The target was a HEPN domain-containing protein from Alphaproteobacteria, possibly a single domain of it.

Target sequence: MPSVARFKSNDLFKGGENFHLNACVGNNGGPYDEMDYGAGFFRAGQIIVDGAKSRQGPVDILVYPATFSFRHGIELYFKFLFKALIKYNNSGREYKKSHSIDRYWVEIKEEICALSAEEFDVSELDDVDAIIRDFVEIDPTGQVFRYPEDLRGNAHLTELALINVEVLGDAMLQLHQRLEHWCYWILELTQRRAEADEAVSG

Starting nanobody (VHH), numbered sequentially along the chain: EVQLVESGGGLVQAGGSLRLSCAASGSISKIFVMGWYRQAPGKQRVVVASIDNDGDTDYSNSVKGRFTISRDNAKNTVYLQMNSLKPEDTAVYYCWLLDTNFKFYWGQGTQVTVSS

Computed backbone of the complex, before any changes:
């Protein structure tokens, strides 16, 4: 009997003999949340950029999966951060899974405005504002770096000639670090509040 | 530059209704989201409701079913219809908007007092 006997496998999705390359997924070692997945997509984007810089593939091809990976990483971190904020603020708002990244960014900023200056320095939002505005201008639907045409057959990126993947990668590295810091900070604030509430009740 | 002017606040008996309005004026970039938050005495402010440029709304659970947000895009005005008011709805209500550059603007607030 297999040692992980109650998990399914098939010929493509299974454990292999090189156990260092057996990734744990799903309920095996989980749960894996949006921050876990988001970190994976940010790192995938950086690996692609590094590959282009070391000539491991044509940059003209690699730019699309790199940009998609970064954008999806942003979306996942925003989902995590918004959920953490509504929990911390006890705001009673509904989390909606189908929002765009600009809508999630608005919702995050709304919840941050409920925090005190001691809890969060709102001046940190300005750099992220610029990045999200630039992403939404170029890729409002998340389709532009996945498909060469929209559903009506109109080509994407007709007015943009160049994307420098090093410029993109550097900006995304800084953004990833900032989002990760914010997520862990809100989790820390939540823990401090929970400890304070337990001390009061008894 | 951008000014938000709230109106419609006041004193009302529990179970009553009020309608807040907020008009934006000045050199406004394209508006993305408008909304309301409130701050009760001694409490942190909280989001009450928002409405985006597609008409999608979001409410806190404490006001769902009692409050309705709406927007007149031609007038850059947002409204909050507040029904079945309770003493715990007593707060200063702030209008806010967010433009397509994600710049926040908010007003000076209007007092809503719900007496029992």

All structures and outcomes described here were computed, and none was measured in an experiment.

The first step was L98I, in the binder's CDR3, where Leu98 rested against the target's Val106. This variant came out ahead of the starting design in the prediction and became the baseline, the best design so far. Ile98 touched the same valine, so the contacts alone did not explain the gain. Isoleucine is as hydrophobic as leucine but branches closer to the backbone, and that shape may have fitted the small nonpolar surface better.

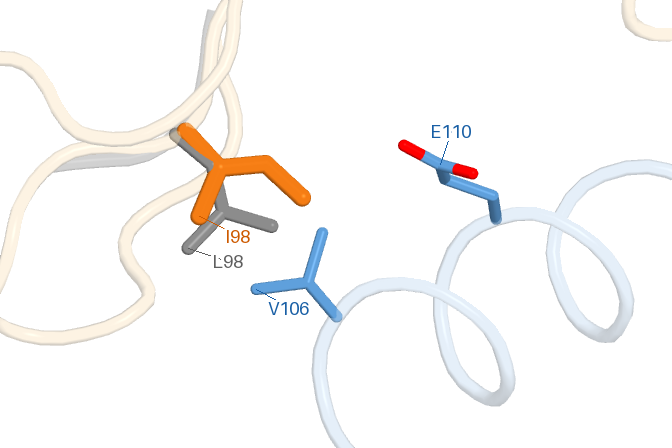
L98I is shown beside the target's Val106 and Glu110, with the old side chain in gray, the new one in orange and target residues in blue. Only one of the repeated predictions is pictured each time, with dashes for its possible hydrogen bonds; the text counts only contacts that most of the models share.

The second step made D54E in CDR2, at an aspartate that had no consistent contact with the target. The prediction put it about level with the baseline, and the mutation was not kept. Glu54 found no partner either. Lengthening an acidic side chain by one carbon probably mattered little because it still engaged nothing on the target.

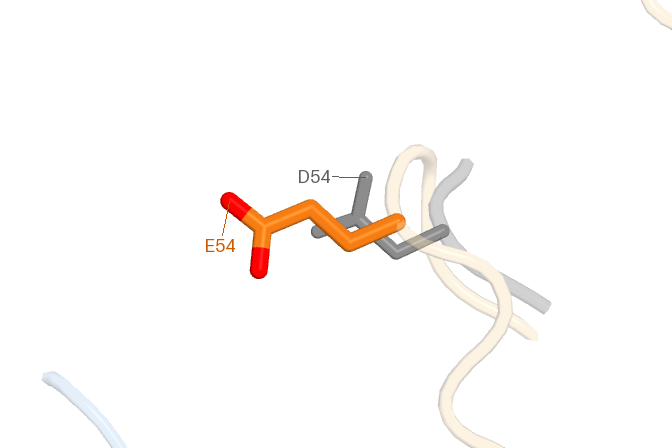
D54E is shown with no target residue near enough to be drawn.

Next came D58T, also in CDR2. The binder's Asp58 formed a salt bridge with the target's Arg93, while lying close to the like charge of the target's Glu107. The result was roughly a tie in the prediction, so Asp58 stayed. Thr58 hydrogen-bonded to the target's Arg103. The binder's Ser50 gained a hydrogen bond to that arginine too, and the binder's Asp52 lost contact with it. The forfeited salt bridge may have been offset by the new bonds and by relief from the nearby negative charge.

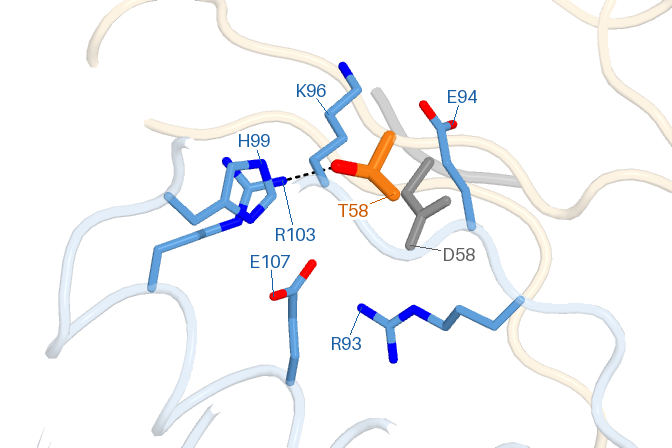
D58T is shown among target residues including Arg93, Arg103 and Glu107.

The fourth step combined S50R/F102I. Ser50, in CDR2, only grazed the target's Arg93, Arg103 and Glu110. Phe102, in CDR3, lay against the target's Asp102, Trp105, Val106, Asp129, Ile132 and Arg133, and its backbone hydrogen-bonded to the target's Lys109. The pair came out far behind in the prediction and was discarded. The variant could not be placed reliably on the target, leaving no new contacts to read. An arginine might have been repelled by the two target arginines, and an isoleucine might have filled the phenylalanine's site poorly, but this step could not separate the two.

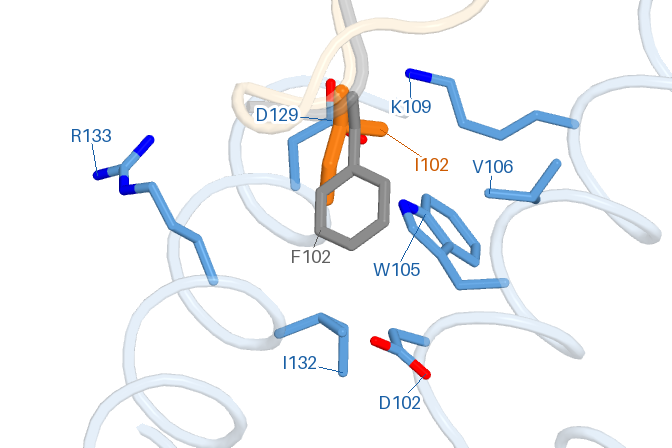
F102I is shown with the variant laid onto the earlier design's pose, near the target's Trp105, Val106, Ile132 and Arg133.

In CDR1, F32E replaced a ring that leaned on the target's Asp102, Arg103 and Val106. It fell far behind the baseline in the prediction and was dropped. No dependable binding arrangement emerged. Glutamate might in principle have paired with Arg103, but it also removed nonpolar cover from Val106 and brought a negative charge toward Asp102. Those costs plausibly outweighed any attraction.

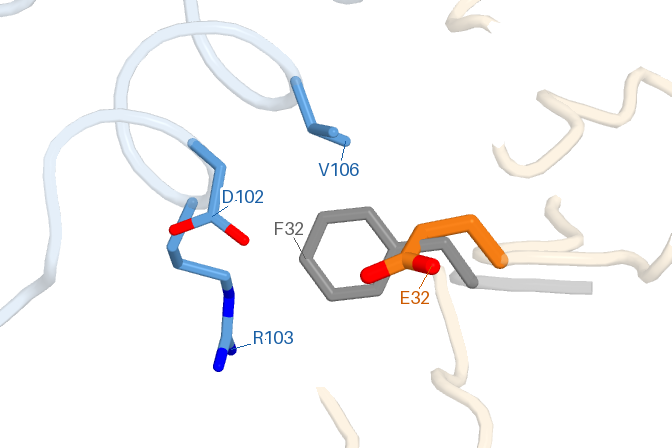
F32E is shown next to the target's Asp102, Arg103 and Val106.

The sixth step made F102I alone, changing the binder residue that sat among the target's Trp105, Val106, Ile132 and their charged neighbors. In the prediction it came out far behind, and Phe102 was retained. Again the position of the nanobody was uncertain. This mutation was therefore enough to produce a loss like that of the fourth step, and the effect of S50R remained unknown. Hydrophobicity alone apparently did not satisfy the site. A broad, flat ring can meet both nonpolar residues and the carbon stretches of charged ones, over a span that isoleucine cannot cover.

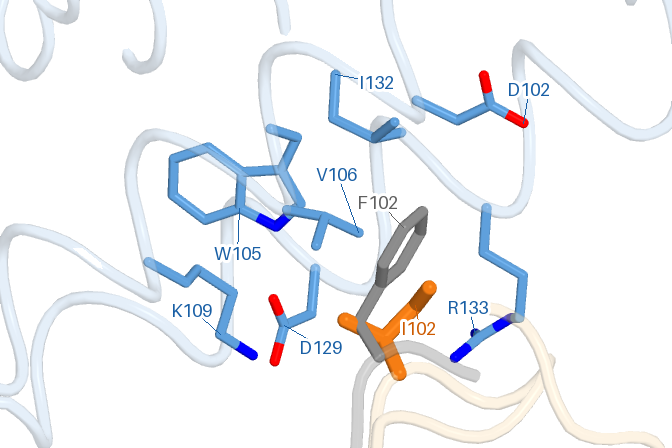
F102I is shown laid onto the earlier design's pose, with the target's Asp102, Trp105, Val106, Lys109, Asp129, Ile132 and Arg133.

The following step paired V33S/D58T. Val33, in CDR1, touched the target's Val106, while Asp58 still had its salt bridge to the target's Arg93 and its proximity to Glu107. Together they came out ahead in the prediction, and both entered the baseline. Ser33 hydrogen-bonded to the target's Glu110, whereas Thr58 only brushed Arg93, Arg103 and Glu107. In the framework, the binder's Gln44 gained a hydrogen bond to the target's Arg193, and its Arg45 settled against the target's Ala114.

Because D58T alone had made no clear difference on the same baseline, the serine was the likelier source of the gain, though the two could have cooperated. A small hydroxyl-bearing side chain can donate a hydrogen bond to a carboxylate, which valine cannot do.

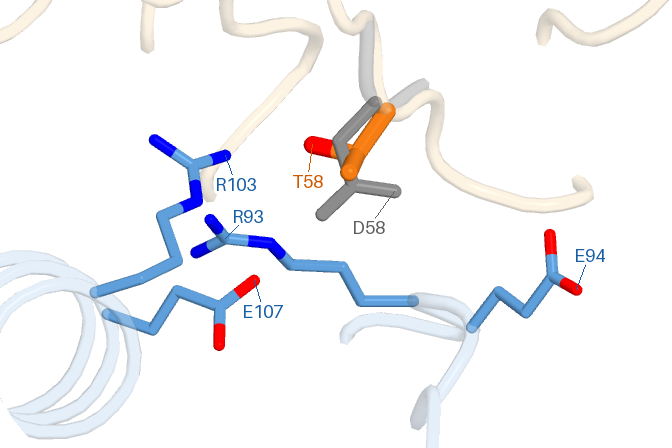
D58T is shown with the target's Arg93, Glu94, Arg103 and Glu107.

With S50W, the eighth step changed a binder serine that now hydrogen-bonded to the target's Arg103. The prediction left this variant far behind, and the serine stayed. The modelled complex had no trustworthy arrangement. Tryptophan can stack well against arginine, but it needs much more room than serine. The likely problem was crowding in a tight polar space, along with loss of the hydroxyl.

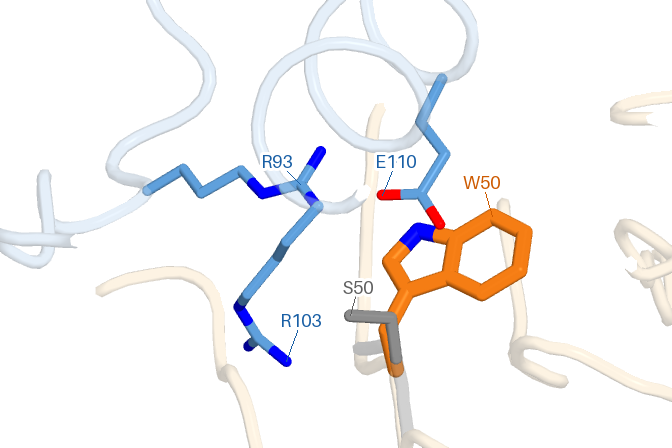
S50W is shown beside the target's Arg93, Arg103 and Glu110.

The ninth step, F32G, removed the CDR1 side chain that lay across the target's Asp102, Arg103 and Val106. It came out far behind in the prediction and was set aside. Gly32 made no lasting contact with the target. The binder's Tyr37 gained contact with the target's Cys113, and its Gln44 gained a hydrogen bond to the target's Asn89, but these did not compensate. Since both glutamate and glycine had fared badly here, the simplest shared explanation was loss of the ring's packing. Glycine may also have loosened the loop.

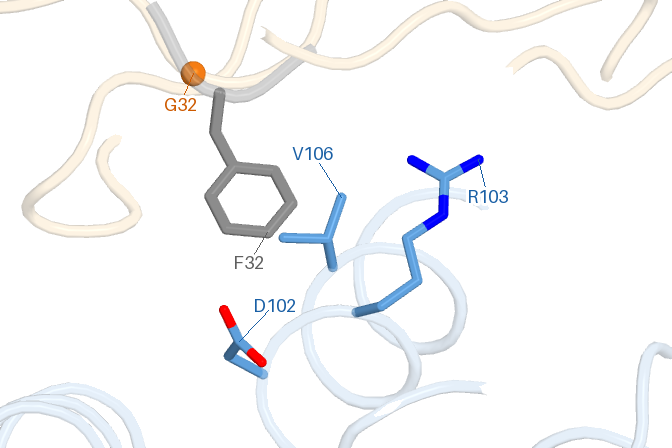
F32G is shown near the target's Asp102, Arg103 and Val106.

At the base of CDR3, W96R exchanged a tryptophan that lay against the target's Glu110. This variant came out behind in the prediction, so Trp96 was kept. Arg96 did form a salt bridge with Glu110. The binder's Tyr37 and Ile98 also came to touch that glutamate, and its Asp56 formed a salt bridge with the target's Arg103. However, the bond from Ser33 to Glu110 disappeared, as did the contacts from Gln44 to Arg193 and from Arg45 to Ala114. The arginine may have competed with the serine for the same carboxylate while giving up a broad aromatic surface. A complementary charge had to be weighed against what it displaced.

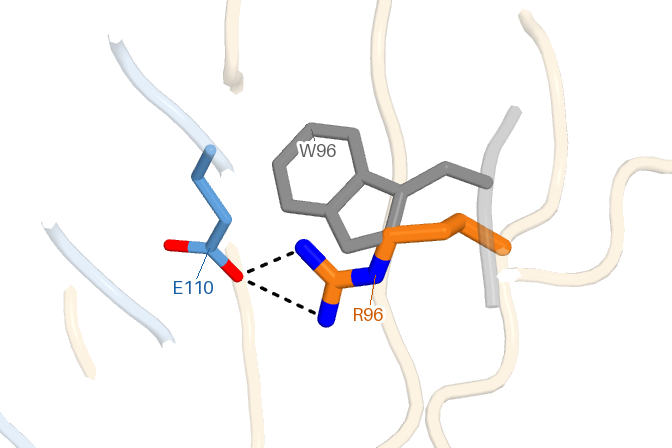
W96R is shown with the target's Glu110.

Then came K103N, at a CDR3 lysine with no regular partner on the target. The prediction placed it ahead, and it joined the baseline. Asn103 had no regular partner either, but contacts appeared elsewhere. The binder's Tyr37 met the target's Ala114, its Gln44 hydrogen-bonded to the target's Asn89, and the backbone of its Asn101 hydrogen-bonded to the target's Arg133. The effect was presumably indirect, perhaps through the shape or charge of the loop that carried Phe102.

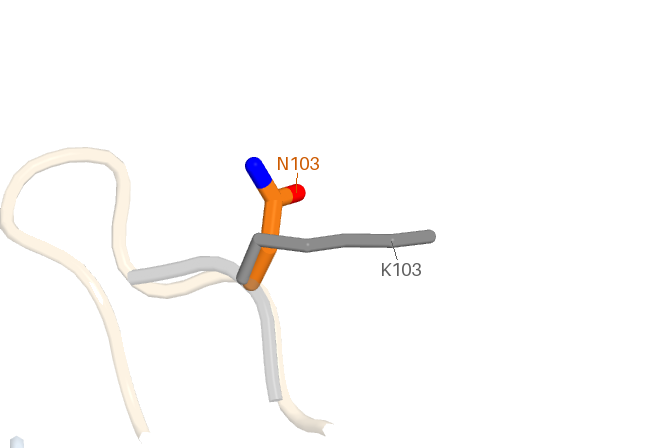
K103N is shown with no target residue close enough to appear.

The twelfth step brought together K30S/T58D. Lys30, in CDR1, had no stable contact with the target, and Thr58 by then hydrogen-bonded to the target's Arg93. The combination came out ahead in the prediction, and both mutations were carried forward. Ser30 likewise made no stable contact. The restored Asp58 formed a salt bridge with Arg93, lay against both Arg93 and Glu94, and hydrogen-bonded to the backbone of Glu94.

These contacts with a target loop offered a plausible reason for the gain, but neither mutation was tested alone on this baseline. Aspartate and threonine had been about level earlier, so any advantage of aspartate may have depended on the surrounding changes.

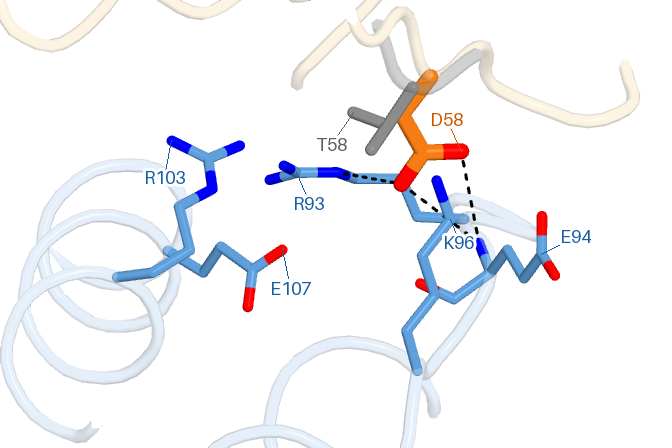
T58D is shown among target residues including Arg93, Glu94 and Arg103.

In D56Y/F102D, one mutation fell on a CDR2 aspartate that only just reached the target's Lys96. The other fell on the CDR3 phenylalanine seated among the target's Trp105, Val106 and Ile132, with Asp102, Asp129 and Arg133 alongside. Far behind in the prediction, the variant was not kept. It yielded no reliable complex. Aspartate at binder position 102 would have removed the ring and put a negative charge near two target aspartates. That reading agreed with the result for F102I, although the tyrosine's part could not be separated.

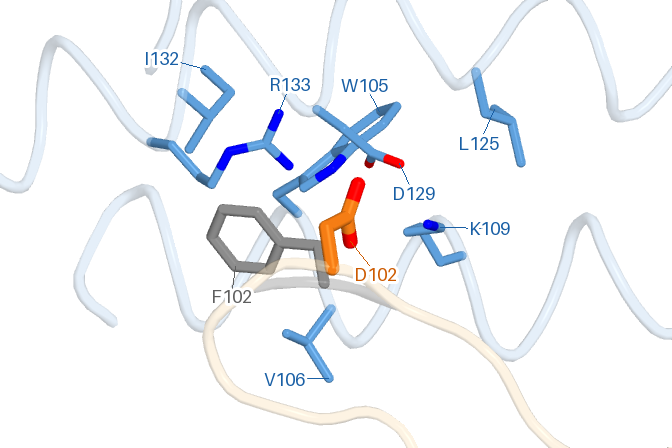
F102D is shown with the variant laid onto the earlier design's pose, near the target's Trp105, Val106, Asp129, Ile132 and Arg133.

The fourteenth step was S50N/F104G. The binder's Ser50 now hydrogen-bonded to the target's Arg93, and Phe104, in CDR3, rested on the target's Cys113. These mutations came out far behind in the prediction, and neither was adopted. The nanobody had no well-defined placement. Asparagine might have been too large for the serine's space, or glycine might have uncovered Cys113 and made CDR3 more flexible. Either or both could have been responsible.

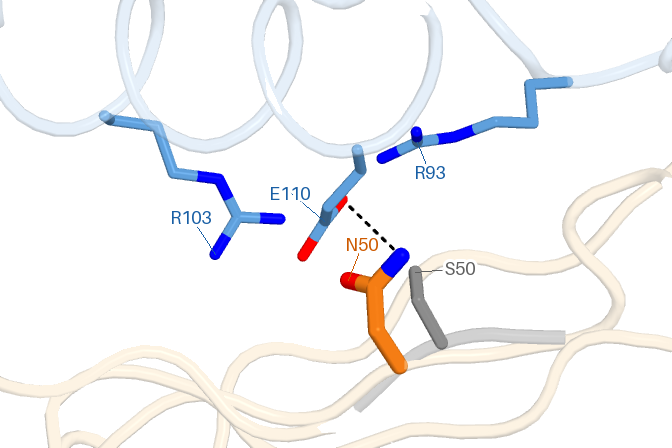
S50N is shown beside the target's Arg93, Arg103 and Glu110.

F104K changed only the binder ring that covered the target's Cys113. The prediction put it far behind the baseline, which kept Phe104. No convincing complex was obtained. Lysine might have reached the target's nearby Glu110, but it would also have been close to Lys109, and a flexible charged chain is a poor substitute for an aromatic face. Loss of that face could explain both this result and the preceding one.

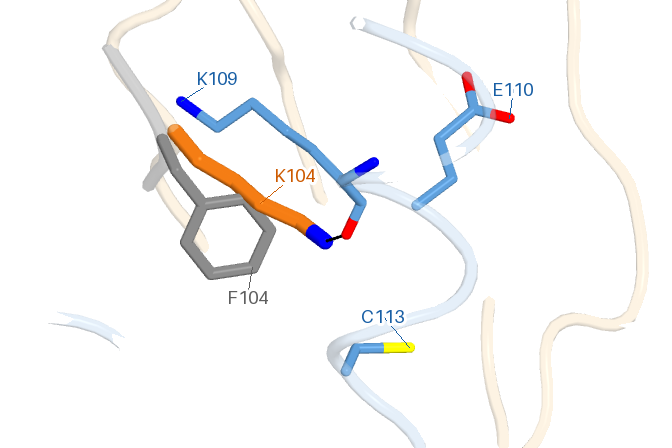
F104K is shown with the target's Lys109, Glu110 and Cys113.

The sixteenth step, S33P, replaced the CDR1 serine that hydrogen-bonded to the target's Glu110. It came out far behind in the prediction, and Ser33 remained. The binding arrangement was too uncertain to interpret. Proline has no hydroxyl, but neither did the valine that had been tolerated here, so the missing bond was probably only part of the reason. Proline also restricts the backbone and lacks an amide hydrogen, which may have distorted the segment next to Phe32.

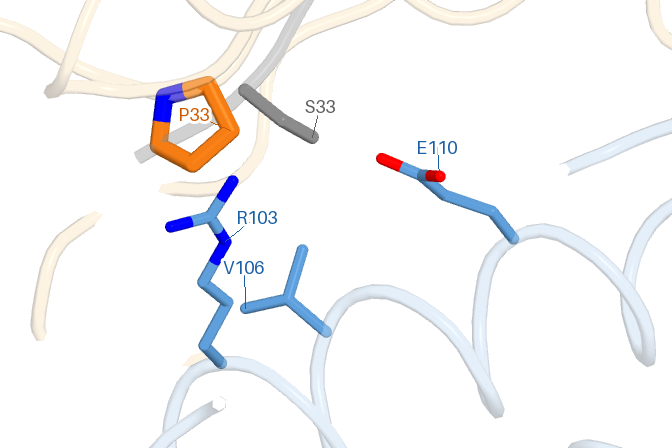
S33P is shown near the target's Arg103, Val106 and Glu110.

The best design overall was the baseline reached in the twelfth step. It carried K30S/V33S/L98I/K103N, with position 58 back at its original aspartate. It came out far ahead of the starting nanobody in the prediction, and its interface was modelled with confidence.

Final sequence: EVQLVESGGGLVQAGGSLRLSCAASGSISSIFSMGWYRQAPGKQRVVVASIDNDGDTDYSNSVKGRFTISRDNAKNTVYLQMNSLKPEDTAVYYCWLIDTNFNFYWGQGTQVTVSS

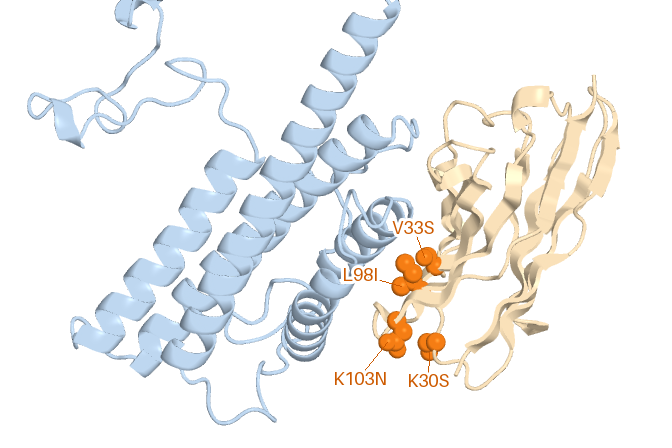
The whole final complex is shown with the target in pale blue, the binder in pale orange and the side chains that differ from the start as orange spheres.

The predictions favored a binder that laid aromatic side chains along the target's helical surface from Asp102 to Cys113. The binder's Phe102 had the broadest contacts, including Trp105, Val106 and Ile132. Its Phe32 covered Asp102, Arg103 and Val106, its Phe104 covered Cys113, and its Trp96 lay against Glu110. Beside these rings, isoleucine was preferred to leucine at binder position 98.

Around that core, the predictions favored compact polar side chains on the binder: Ser33 for the target's Glu110, Ser50 and Asp58 for Arg93, and Asp52 for Arg103. The framework also took part, with Gln44 bonding to the target's Asn89, Glu119 and Arg193, Tyr37 and Arg45 meeting Cys113 and Ala114, and Ser60, Asn61 and Lys64 engaging the loop at Ser91 and Gly92. Away from direct contact, asparagine was preferred to lysine at binder position 103, while Ser30 was supported only as part of a pair.

The changes to avoid, according to the predictions, were trading the interface rings for smaller or charged side chains, even where a salt bridge could form, and placing a bulky residue at binder position 50 or proline at position 33.